Scientist: How does a binder cover exposed aromatic and aliphatic side chains while also satisfying the charges and backbone groups around them? That is the problem at this site on a surface-adhesin protein E-like domain-containing protein from Desulfuromonadia.

The target sequence is MKRSWGIWALTAALTIMAPSAVPVSPAYAADDQWVLLDEDPSTSRYYYDTTSIVQDDEDSVTVRTKAVYTAEGKADALDTIGHPKGFEDLADTNFYYTINCSDDMSRLEKVVHRDSTGRTIKEYLLAGKTPWEQIEADTRMSLLRDAVCD

The starting nanobody is QLQLVESGGGLVQPGGSLRLSCEASGFTFDYWISGWYRQAPGKQRELVAFITDEGNTKYADSVKGRFTISRDNAKNTVYLQMNSLRPEDTAIYYCAKILPFGSRRDDDSKRYWGKGTPVTVSS

A model of the two together, with the target as the first chain:
Amino acid sequence: MKRSWGIWALTAALTIMAPSAVPVSPAYAADDQWVLLDEDPSTSRYYYDTTSIVQDDEDSVTVRTKAVYTAEGKADALDTIGHPKGFEDLADTNFYYTINCSDDMSRLEKVVHRDSTGRTIKEYLLAGKTPWEQIEADTRMSLLRDAVCD
Amino acid sequence: QLQLVESGGGLVQPGGSLRLSCEASGFTFDYWISGWYRQAPGKQRELVAFITDEGNTKYADSVKGRFTISRDNAKNTVYLQMNSLRPEDTAIYYCAKILPFGSRRDDDSKRYWGKGTPVTVSS
Repeated sequence: MKRSWGIWALTAALTIMAPSAVPVSPAYAADDQWVLLDEDPSTSRYYYDTTSIVQDDEDSVTVRTKAVYTAEGKADALDTIGHPKGFEDLADTNFYYTINCSDDMSRLEKVVHRDSTGRTIKEYLLAGKTPWEQIEADTRMSLLRDAVCD
Repeated sequence: QLQLVESGGGLVQPGGSLRLSCEASGFTFDYWISGWYRQAPGKQRELVAFITDEGNTKYADSVKGRFTISRDNAKNTVYLQMNSLRPEDTAIYYCAKILPFGSRRDDDSKRYWGKGTPVTVSS
């Protein structure tokens, strides 16, 4: 079910930090940008960027996340995307989501693949092109929602 | 709104051929990887073939040389031509659209699945 049912949608917005009155605060010390949400040694460590959190409107939050691949996870990611030219040094993938906290929906806005030096290999601008998706229990998206929604 | 409808499955004798089709709707951008997966009774779903947004293809070793994936973007349709069918090809065949990111973890990648079309190769 889990692997075969990879219909779980993750959505994010690439936005600049909005009004200073944003109620979302990081769970941790203010100098930690990246907070670990989940770790799977066969795939990746999954983080969210506390400095990227922007309140879009009363119900919606935008946030950046990343999956930092293990060696096994890199191989699997490359298999999933067909080993495109230029991806030999893939290190992480960043995701930009919008989460509607009132109806528990997410939308993927942007995806960025980066190499080991942090340089962009490829990006996908998805704003306005992806559907809103229900956040499912016991997923990385549900952990993200819990971290950024009150 | 996103929908995938497979067709073309059925019963066929060993050595025969089938052409599977997957008609897609609601997919509005060019980044999707299109794929065929199959699940035999009692087994996990496995990759059969995919075609990337740039036209590159990948096949499972068990089908290489016998199966061909193709697509017709004007008809928003992906095909799997299956030749020289064997009893071990018996399975439910699923169409998939995959955003080209993340690992096989379901919450790091976005995959949309059709309902599947059964293929039976009589032994």

Colleague: Every structure and binding outcome here is computed, and none is measured. Numbering runs sequentially along each chain, without an antibody scheme.

Scientist: In the first round, does binding survive Phe29Ser+Arg104Tyr+Arg111Phe intact?

Colleague: No, it is predicted to weaken, so the starting design stays. There, Phe29 in CDR1 rests on target Leu126 and Lys129, while in CDR3 Arg104 pairs with target Asp76 and Arg111 grazes target Thr80. The variant cannot be placed reliably, so its contacts offer no explanation.

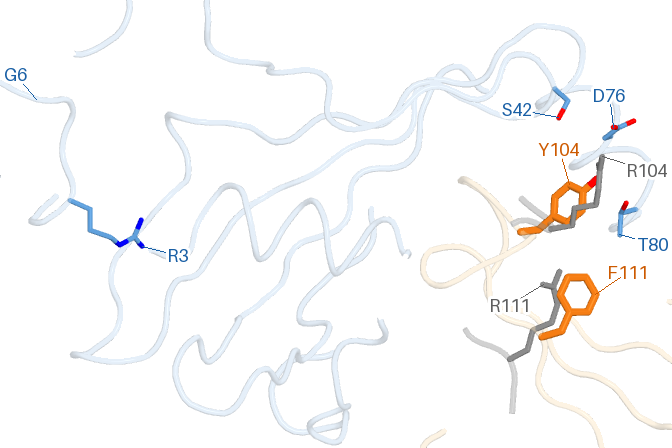
Arg104Tyr+Arg111Phe is shown with old side chains in gray, new ones in orange, and target residues including Asp76 and Thr80 in blue. Only one of the repeated predictions is pictured each time, with dashes for its possible hydrogen bonds; only those that persist from model to model count as bonds in the text.

Scientist: Which binds more tightly, the Ile98Tyr variant or the starting design?

Colleague: The variant, by prediction, and it becomes the best design so far. Ile98 in CDR3 has no lasting contact, whereas tyrosine lies against Thr80 in a target helix and hydrogen-bonds to its backbone. The longer reach and polar tip probably put an idle position to use.

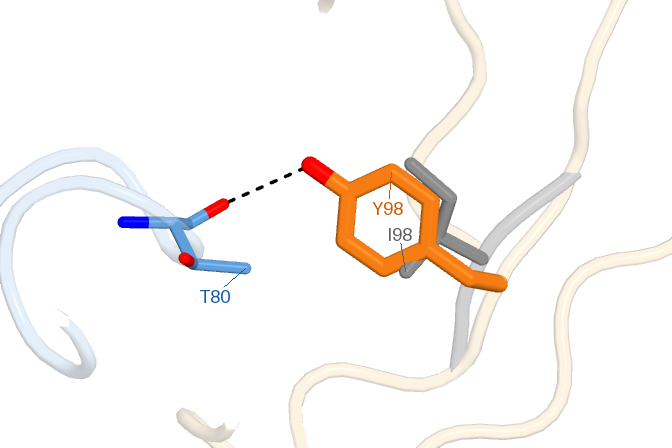
Ile98Tyr is shown with target Thr80.

Scientist: Is complex formation favored or disfavored by Tyr31Leu+Ile33Tyr+Lys110Asn?

Colleague: Disfavored in the model, so the edits are dropped. In CDR1, Leu31 gives up the tyrosine's packing against target Tyr124 and Leu126, while position 33 still meets target Ile81. In CDR3, neutral Asn110 loses the salt bridge to target Glu133. Either loss could matter.

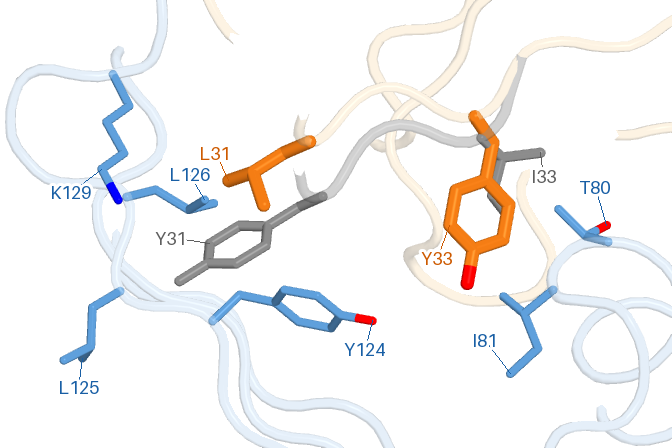
Tyr31Leu+Ile33Tyr is shown with target Ile81, Tyr124, Leu126 and Lys129.

Scientist: What does Ile33Met do to the bound state?

Colleague: It is predicted to destabilize it, so Ile33 stays. Both side chains touch target Ile81. Elsewhere, binder Tyr31 gains a hydrogen bond to target Lys129, but binder Phe29 leaves target Leu126 and binder Arg105 loses target Asp38. A compact, branched side chain may seat the binder better than flexible methionine.

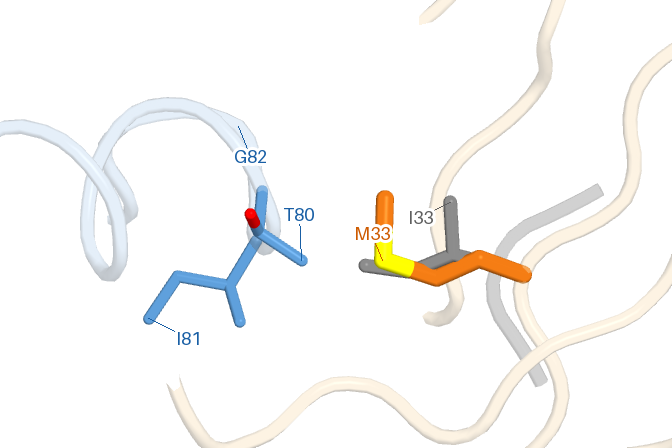
Ile33Met is shown with target Thr80, Ile81 and Gly82.

Scientist: Does Tyr98Ile+Gly102Val+Arg104Tyr retain less affinity than the best design so far?

Colleague: Yes, its predicted affinity is lower, and it is set aside. Val102 in CDR3 gains packing against target Tyr69, Ala77, Thr93 and His113. However, positions 98 and 104 lose their hydrogen bonds to target Thr80, and the salt bridge to target Asp76 goes. Undoing the helpful Tyr98 plausibly contributes.

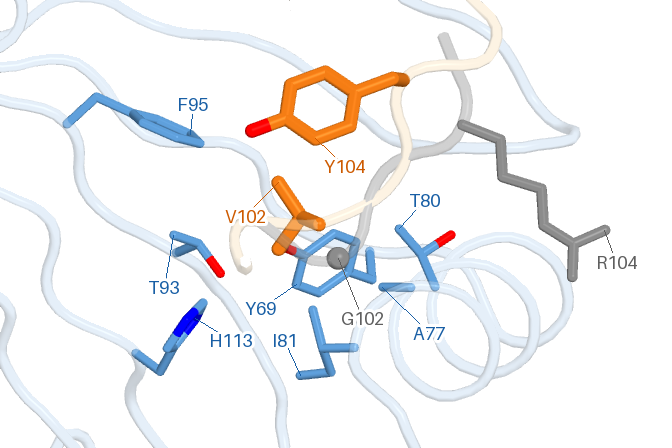
Gly102Val+Arg104Tyr is shown with target Tyr69, Ala77, Thr80, Thr93 and His113.

Scientist: If we introduce Arg104Tyr alone, should we expect improvement?

Colleague: No, expect no meaningful change, and Arg104 stays. Arginine makes a salt bridge to target Asp76 and hydrogen bonds to it and target Thr80, while tyrosine simply leans on both. Packing may compensate, or those polar bonds may be worth little in competition with water.

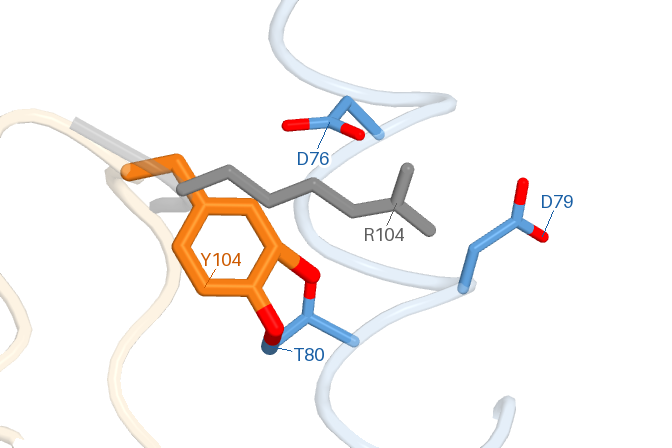
Arg104Tyr is shown with target Asp76, Asp79 and Thr80.

Scientist: Does binding survive Ser103Val?

Colleague: Yes, it is predicted to stay about the same, and the edit is not kept. Ser103 in CDR3 skims target Asp76, Ala77 and Thr80. Valine finds a nonpolar partner in target Phe95, but binder Arg104 loses its backbone hydrogen bond to target Asp76, perhaps an even trade.

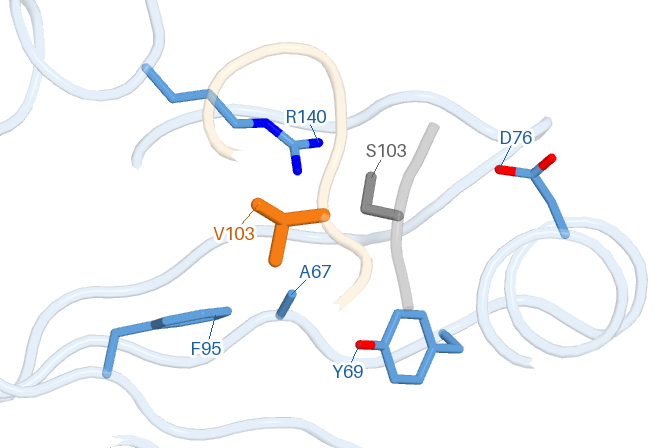
Ser103Val is shown with target Tyr69, Asp76 and Phe95.

Scientist: Compare Phe50Gly+Glu54His+Phe101Tyr with the best design so far: which binds more tightly?

Colleague: The best design so far does in the predictions, and it stands. In CDR2, Gly50 loses the ring that covers target Ile81 and Gly82, and His54 loses the salt bridge to target Lys122. Tyr101 in CDR3 keeps the contacts with target Phe95, Leu108 and Val111, though burying a hydroxyl there could also cost something.

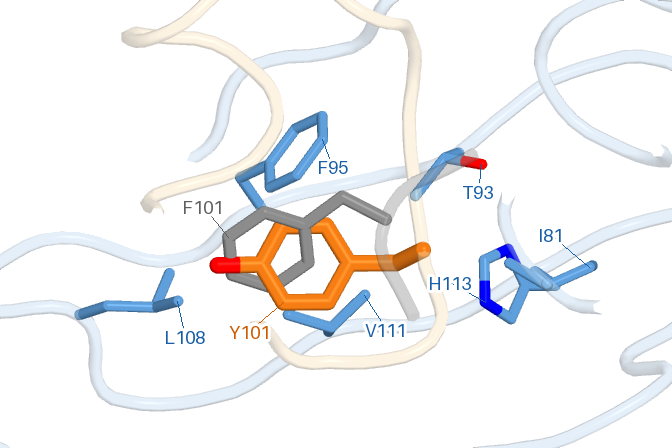
Phe101Tyr is shown with target Phe95, Leu108 and Val111.

Scientist: Does Phe29Ser+Trp32Tyr+Asp108Glu favor or disfavor complex formation?

Colleague: It is computed to favor it, and all three edits carry forward. In CDR1, Ser29 keeps target Lys129 but releases target Leu126 and Thr130, and Tyr32 brushes target Pro131 where tryptophan has no steady partner. In CDR3, Glu108 exchanges a salt bridge to target Arg140 for packing against target Phe95. Binder Arg105 loses its bridges to target Asp38 and Asp40, but also escapes the like charge of target Arg140. These mixed changes don't clearly explain the gain.

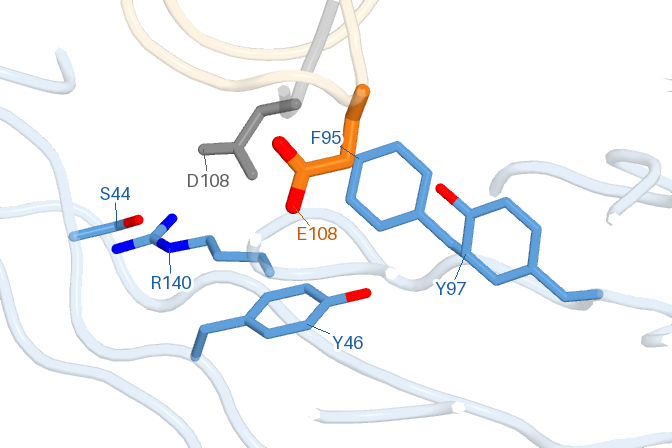
Asp108Glu is shown with target Tyr46, Phe95, Tyr97 and Arg140.

Scientist: How would you characterize the impact of Glu54Phe+Asn56Ile+Phe101Val on the bound state?

Colleague: The modeled complex is greatly stabilized, making this the best design so far. Phe54 replaces the salt bridge with packing against target Pro84, Phe87 and Lys122. Nearby in CDR2, Ile56 covers target Gly82 and Pro84, where asparagine makes no lasting contact. The smaller Val101 keeps only target Phe95 and Val111, and binder Asp53 switches from target Lys122 to a hydrogen bond with target Tyr124. Burying the target's nonpolar loop is a plausible cause, though no edit is isolated.

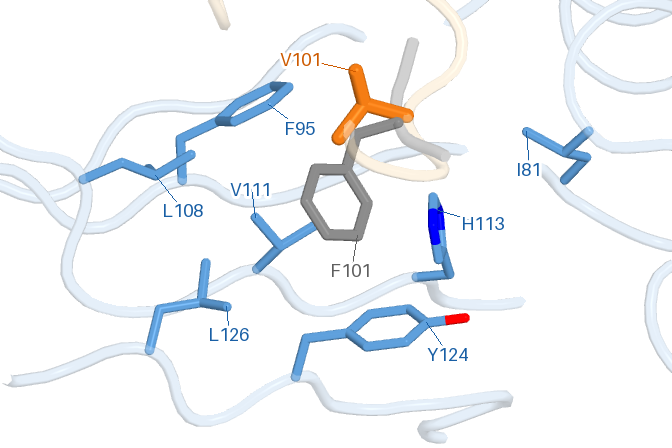
Phe101Val is shown with target Phe95, Leu108, Val111, Tyr124 and Leu126.

Scientist: Does the Tyr32Phe variant retain less affinity than that design?

Colleague: Yes, less by prediction, so Tyr32 stays. Tyrosine only grazes target Lys129 and Thr130, and phenylalanine has no steady contact. Hydrogen bonds also vanish between binder Thr28 and target Lys129, and between binder Glu108 and target Tyr97. The hydroxyl may therefore help indirectly, by positioning the binder's loops.

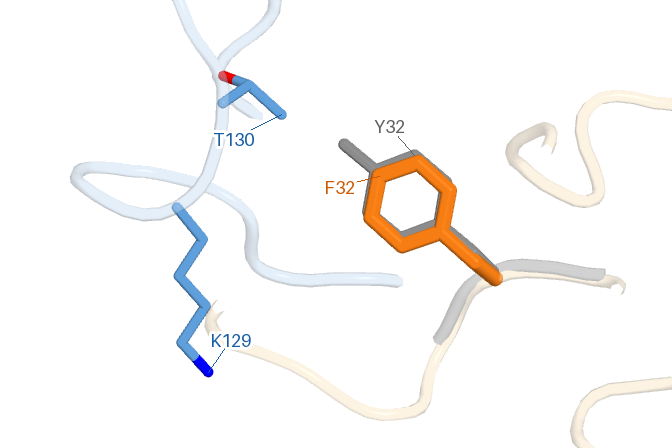
Tyr32Phe is shown with target Lys129 and Thr130.

Scientist: Should we expect Pro100Ile to improve the binder?

Colleague: No, expect a steep decline, and Pro100 remains. This CDR3 proline sits against target Tyr124, with a backbone hydrogen bond to target His113. Isoleucine touches both and target Ile81, but that bond disappears, and binder Leu99 and Val101 lose target Leu126 and Val111, respectively. Proline's rigidity probably holds the loop in a shape that fits the target's strands.

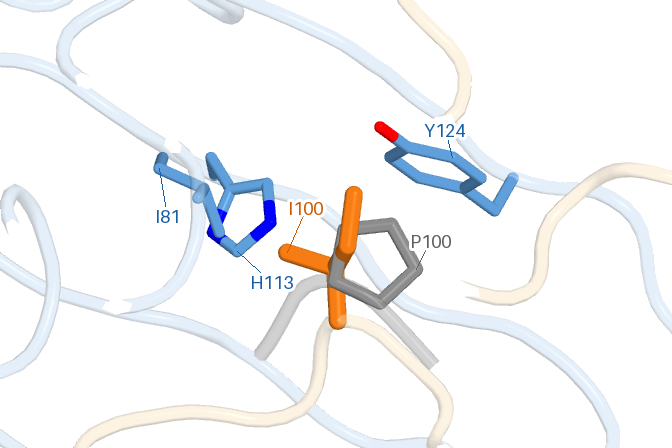
Pro100Ile is shown with target Ile81, His113 and Tyr124.

Scientist: Does binding come through Ile56Tyr intact?

Colleague: No, it is predicted to weaken sharply, so Ile56 stays. Tyrosine keeps target Gly82 but loses target Pro84. Binder Phe54 also comes off target Phe87, and binder Asp53 off target Tyr124. Despite new contacts in CDR3, the larger ring seems to spoil the fit of CDR2.

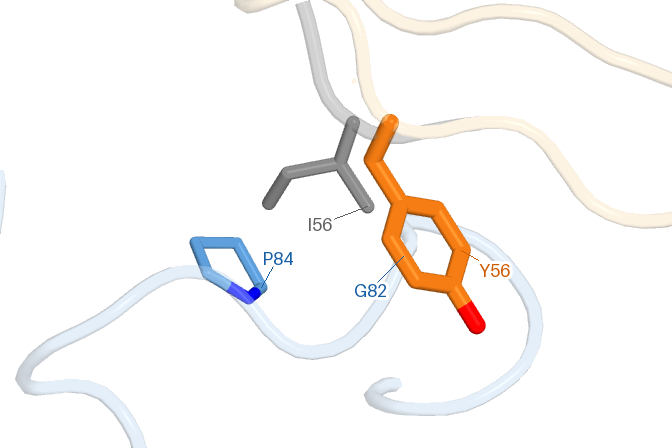
Ile56Tyr is shown with target Gly82 and Pro84.

Scientist: Which holds the target more tightly, Tyr98Gly+Val101Phe+Glu108Asp or the best design so far?

Colleague: The best design so far, by a wide predicted margin, so it stands. Gly98 loses the hold on target Thr80. Glu108 by now lies against target Tyr46 and Phe95, bridges to target Arg140 and makes a backbone hydrogen bond to target Tyr97; the shorter aspartate keeps only glancing contacts. Phe101 regains target Leu108, which apparently cannot offset the losses.

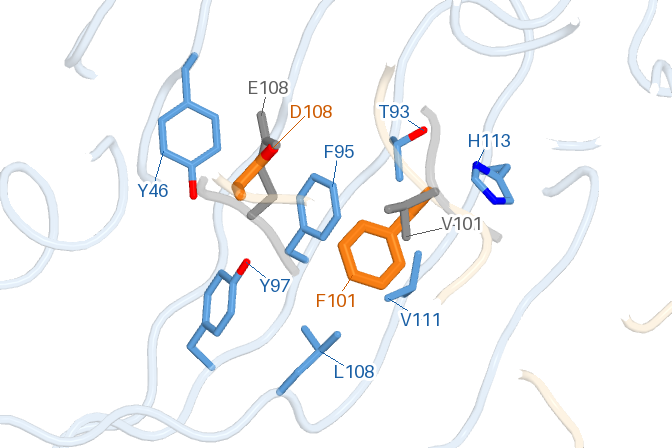
Val101Phe+Glu108Asp is shown with target Tyr46, Phe95, Tyr97, Leu108 and Val111.

Scientist: Is complex formation favored or disfavored by Tyr98Asn+Asp107Trp+Arg111Asn?

Colleague: Strongly disfavored in the model, and none is kept. Asn98 loses target Thr80, probably being too short, and Asn111 loses its faint touch there. Trp107 lies on target Phe95 and Tyr97, whereas aspartate meets target Thr139 and Arg140. It may displace its CDR3 neighbor Glu108, which loses its bonds to target Tyr97 and Arg140, but the blame cannot be divided.

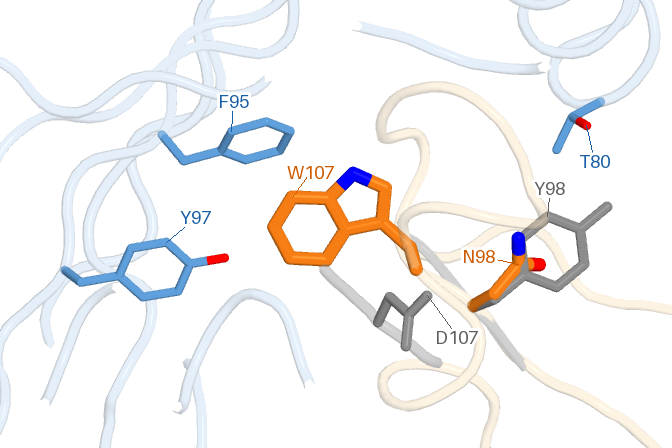
Asp107Trp+Tyr98Asn is shown with target Thr80, Phe95 and Tyr97, the old binder laid onto the new pose.

Scientist: How does Ser29Asp+Tyr31Ile+Ile33Tyr affect the bound state?

Colleague: It is predicted to destabilize it greatly, so these edits are dropped. Asp29 loses target Lys129 despite their opposite charges. Ile31 moves to that lysine from target Tyr124 and Leu126, while Tyr33 still meets target Ile81. Binder Thr28 and Asp53 also lose their hydrogen bonds. As in the earlier round, removing the ring at 31 comes together with enlarging 33, so either could be responsible.

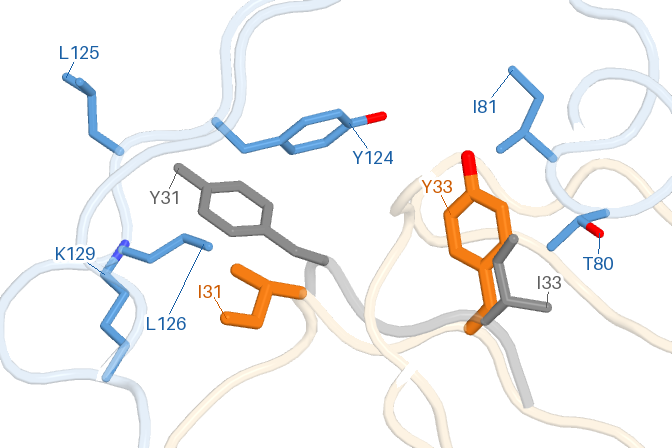
Tyr31Ile+Ile33Tyr is shown with target Ile81, Tyr124, Leu126 and Lys129.

Scientist: Does Tyr32Gln retain less affinity than the best design so far?

Colleague: Yes, far less in the predictions, and it is not kept. Where tyrosine skims target Lys129 and Thr130, glutamine contacts and hydrogen-bonds to target Tyr124. Meanwhile binder Asp53 stops packing there, binder Ile56 leaves target Pro84, and binder Thr28 loses its bond to target Lys129. The new bond seems to come at the expense of the surrounding fit.

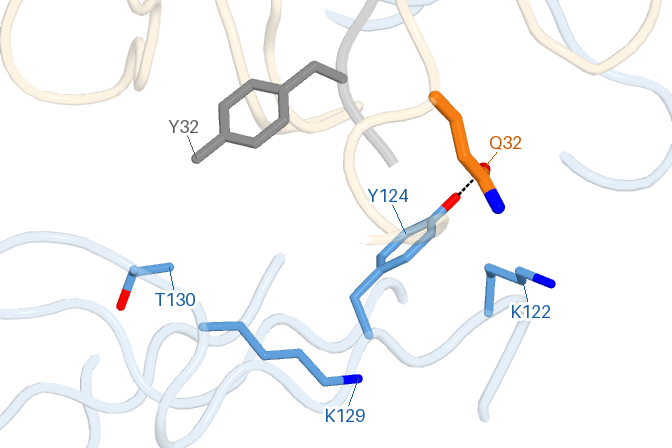
Tyr32Gln is shown with target Lys122, Tyr124, Lys129 and Thr130.

Scientist: Which design comes out best overall?

Colleague: The one carrying Phe29Ser+Trp32Tyr+Glu54Phe+Asn56Ile+Ile98Tyr+Phe101Val+Asp108Glu. It is predicted to bind far better than the start, with a confidently modeled interface.

Its sequence is QLQLVESGGGLVQPGGSLRLSCEASGFTSDYYISGWYRQAPGKQRELVAFITDFGITKYADSVKGRFTISRDNAKNTVYLQMNSLRPEDTAIYYCAKYLPVGSRRDDESKRYWGKGTPVTVSS

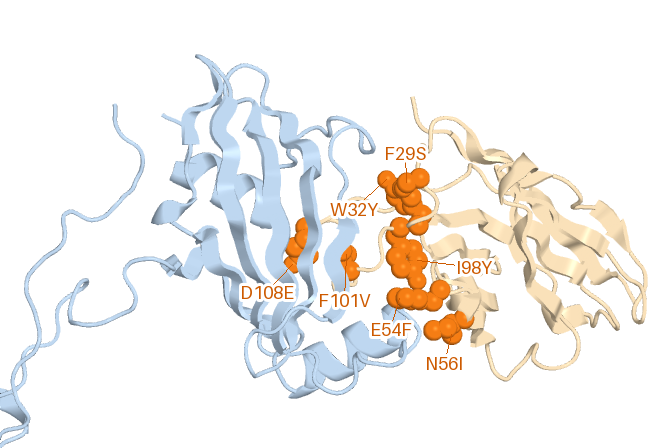
The whole final complex is shown with the target in pale blue, the binder in pale orange, and side chains that differ from the start as orange spheres.

Scientist: So what does this target want from a binder?

Colleague: In CDR3, the predictions favor Tyr98 reaching the backbone of target Thr80, and rigid Pro100 beside target His113 and Tyr124. They also favor branched, nonpolar Ile33 on target Ile81 and Ile56 on target Gly82 and Pro84, plus both the ring and hydroxyl of binder Tyr32. Single edits support each of these.

Evidence from combined edits is less direct. It points to aromatic Phe54 against target Pro84 and Phe87, Tyr31 against target Tyr124 and Leu126, a nonpolar residue at 101 on target Phe95 and Val111, and the longer acid Glu108 spanning target Phe95 and Arg140. Binder positions 103 and 104 tolerate valine and tyrosine, respectively, without gain.

The predictions argue against shortening 98, replacing the proline at 100, lengthening 33 or 56, and adding a local contact at the cost of those that neighboring residues already make.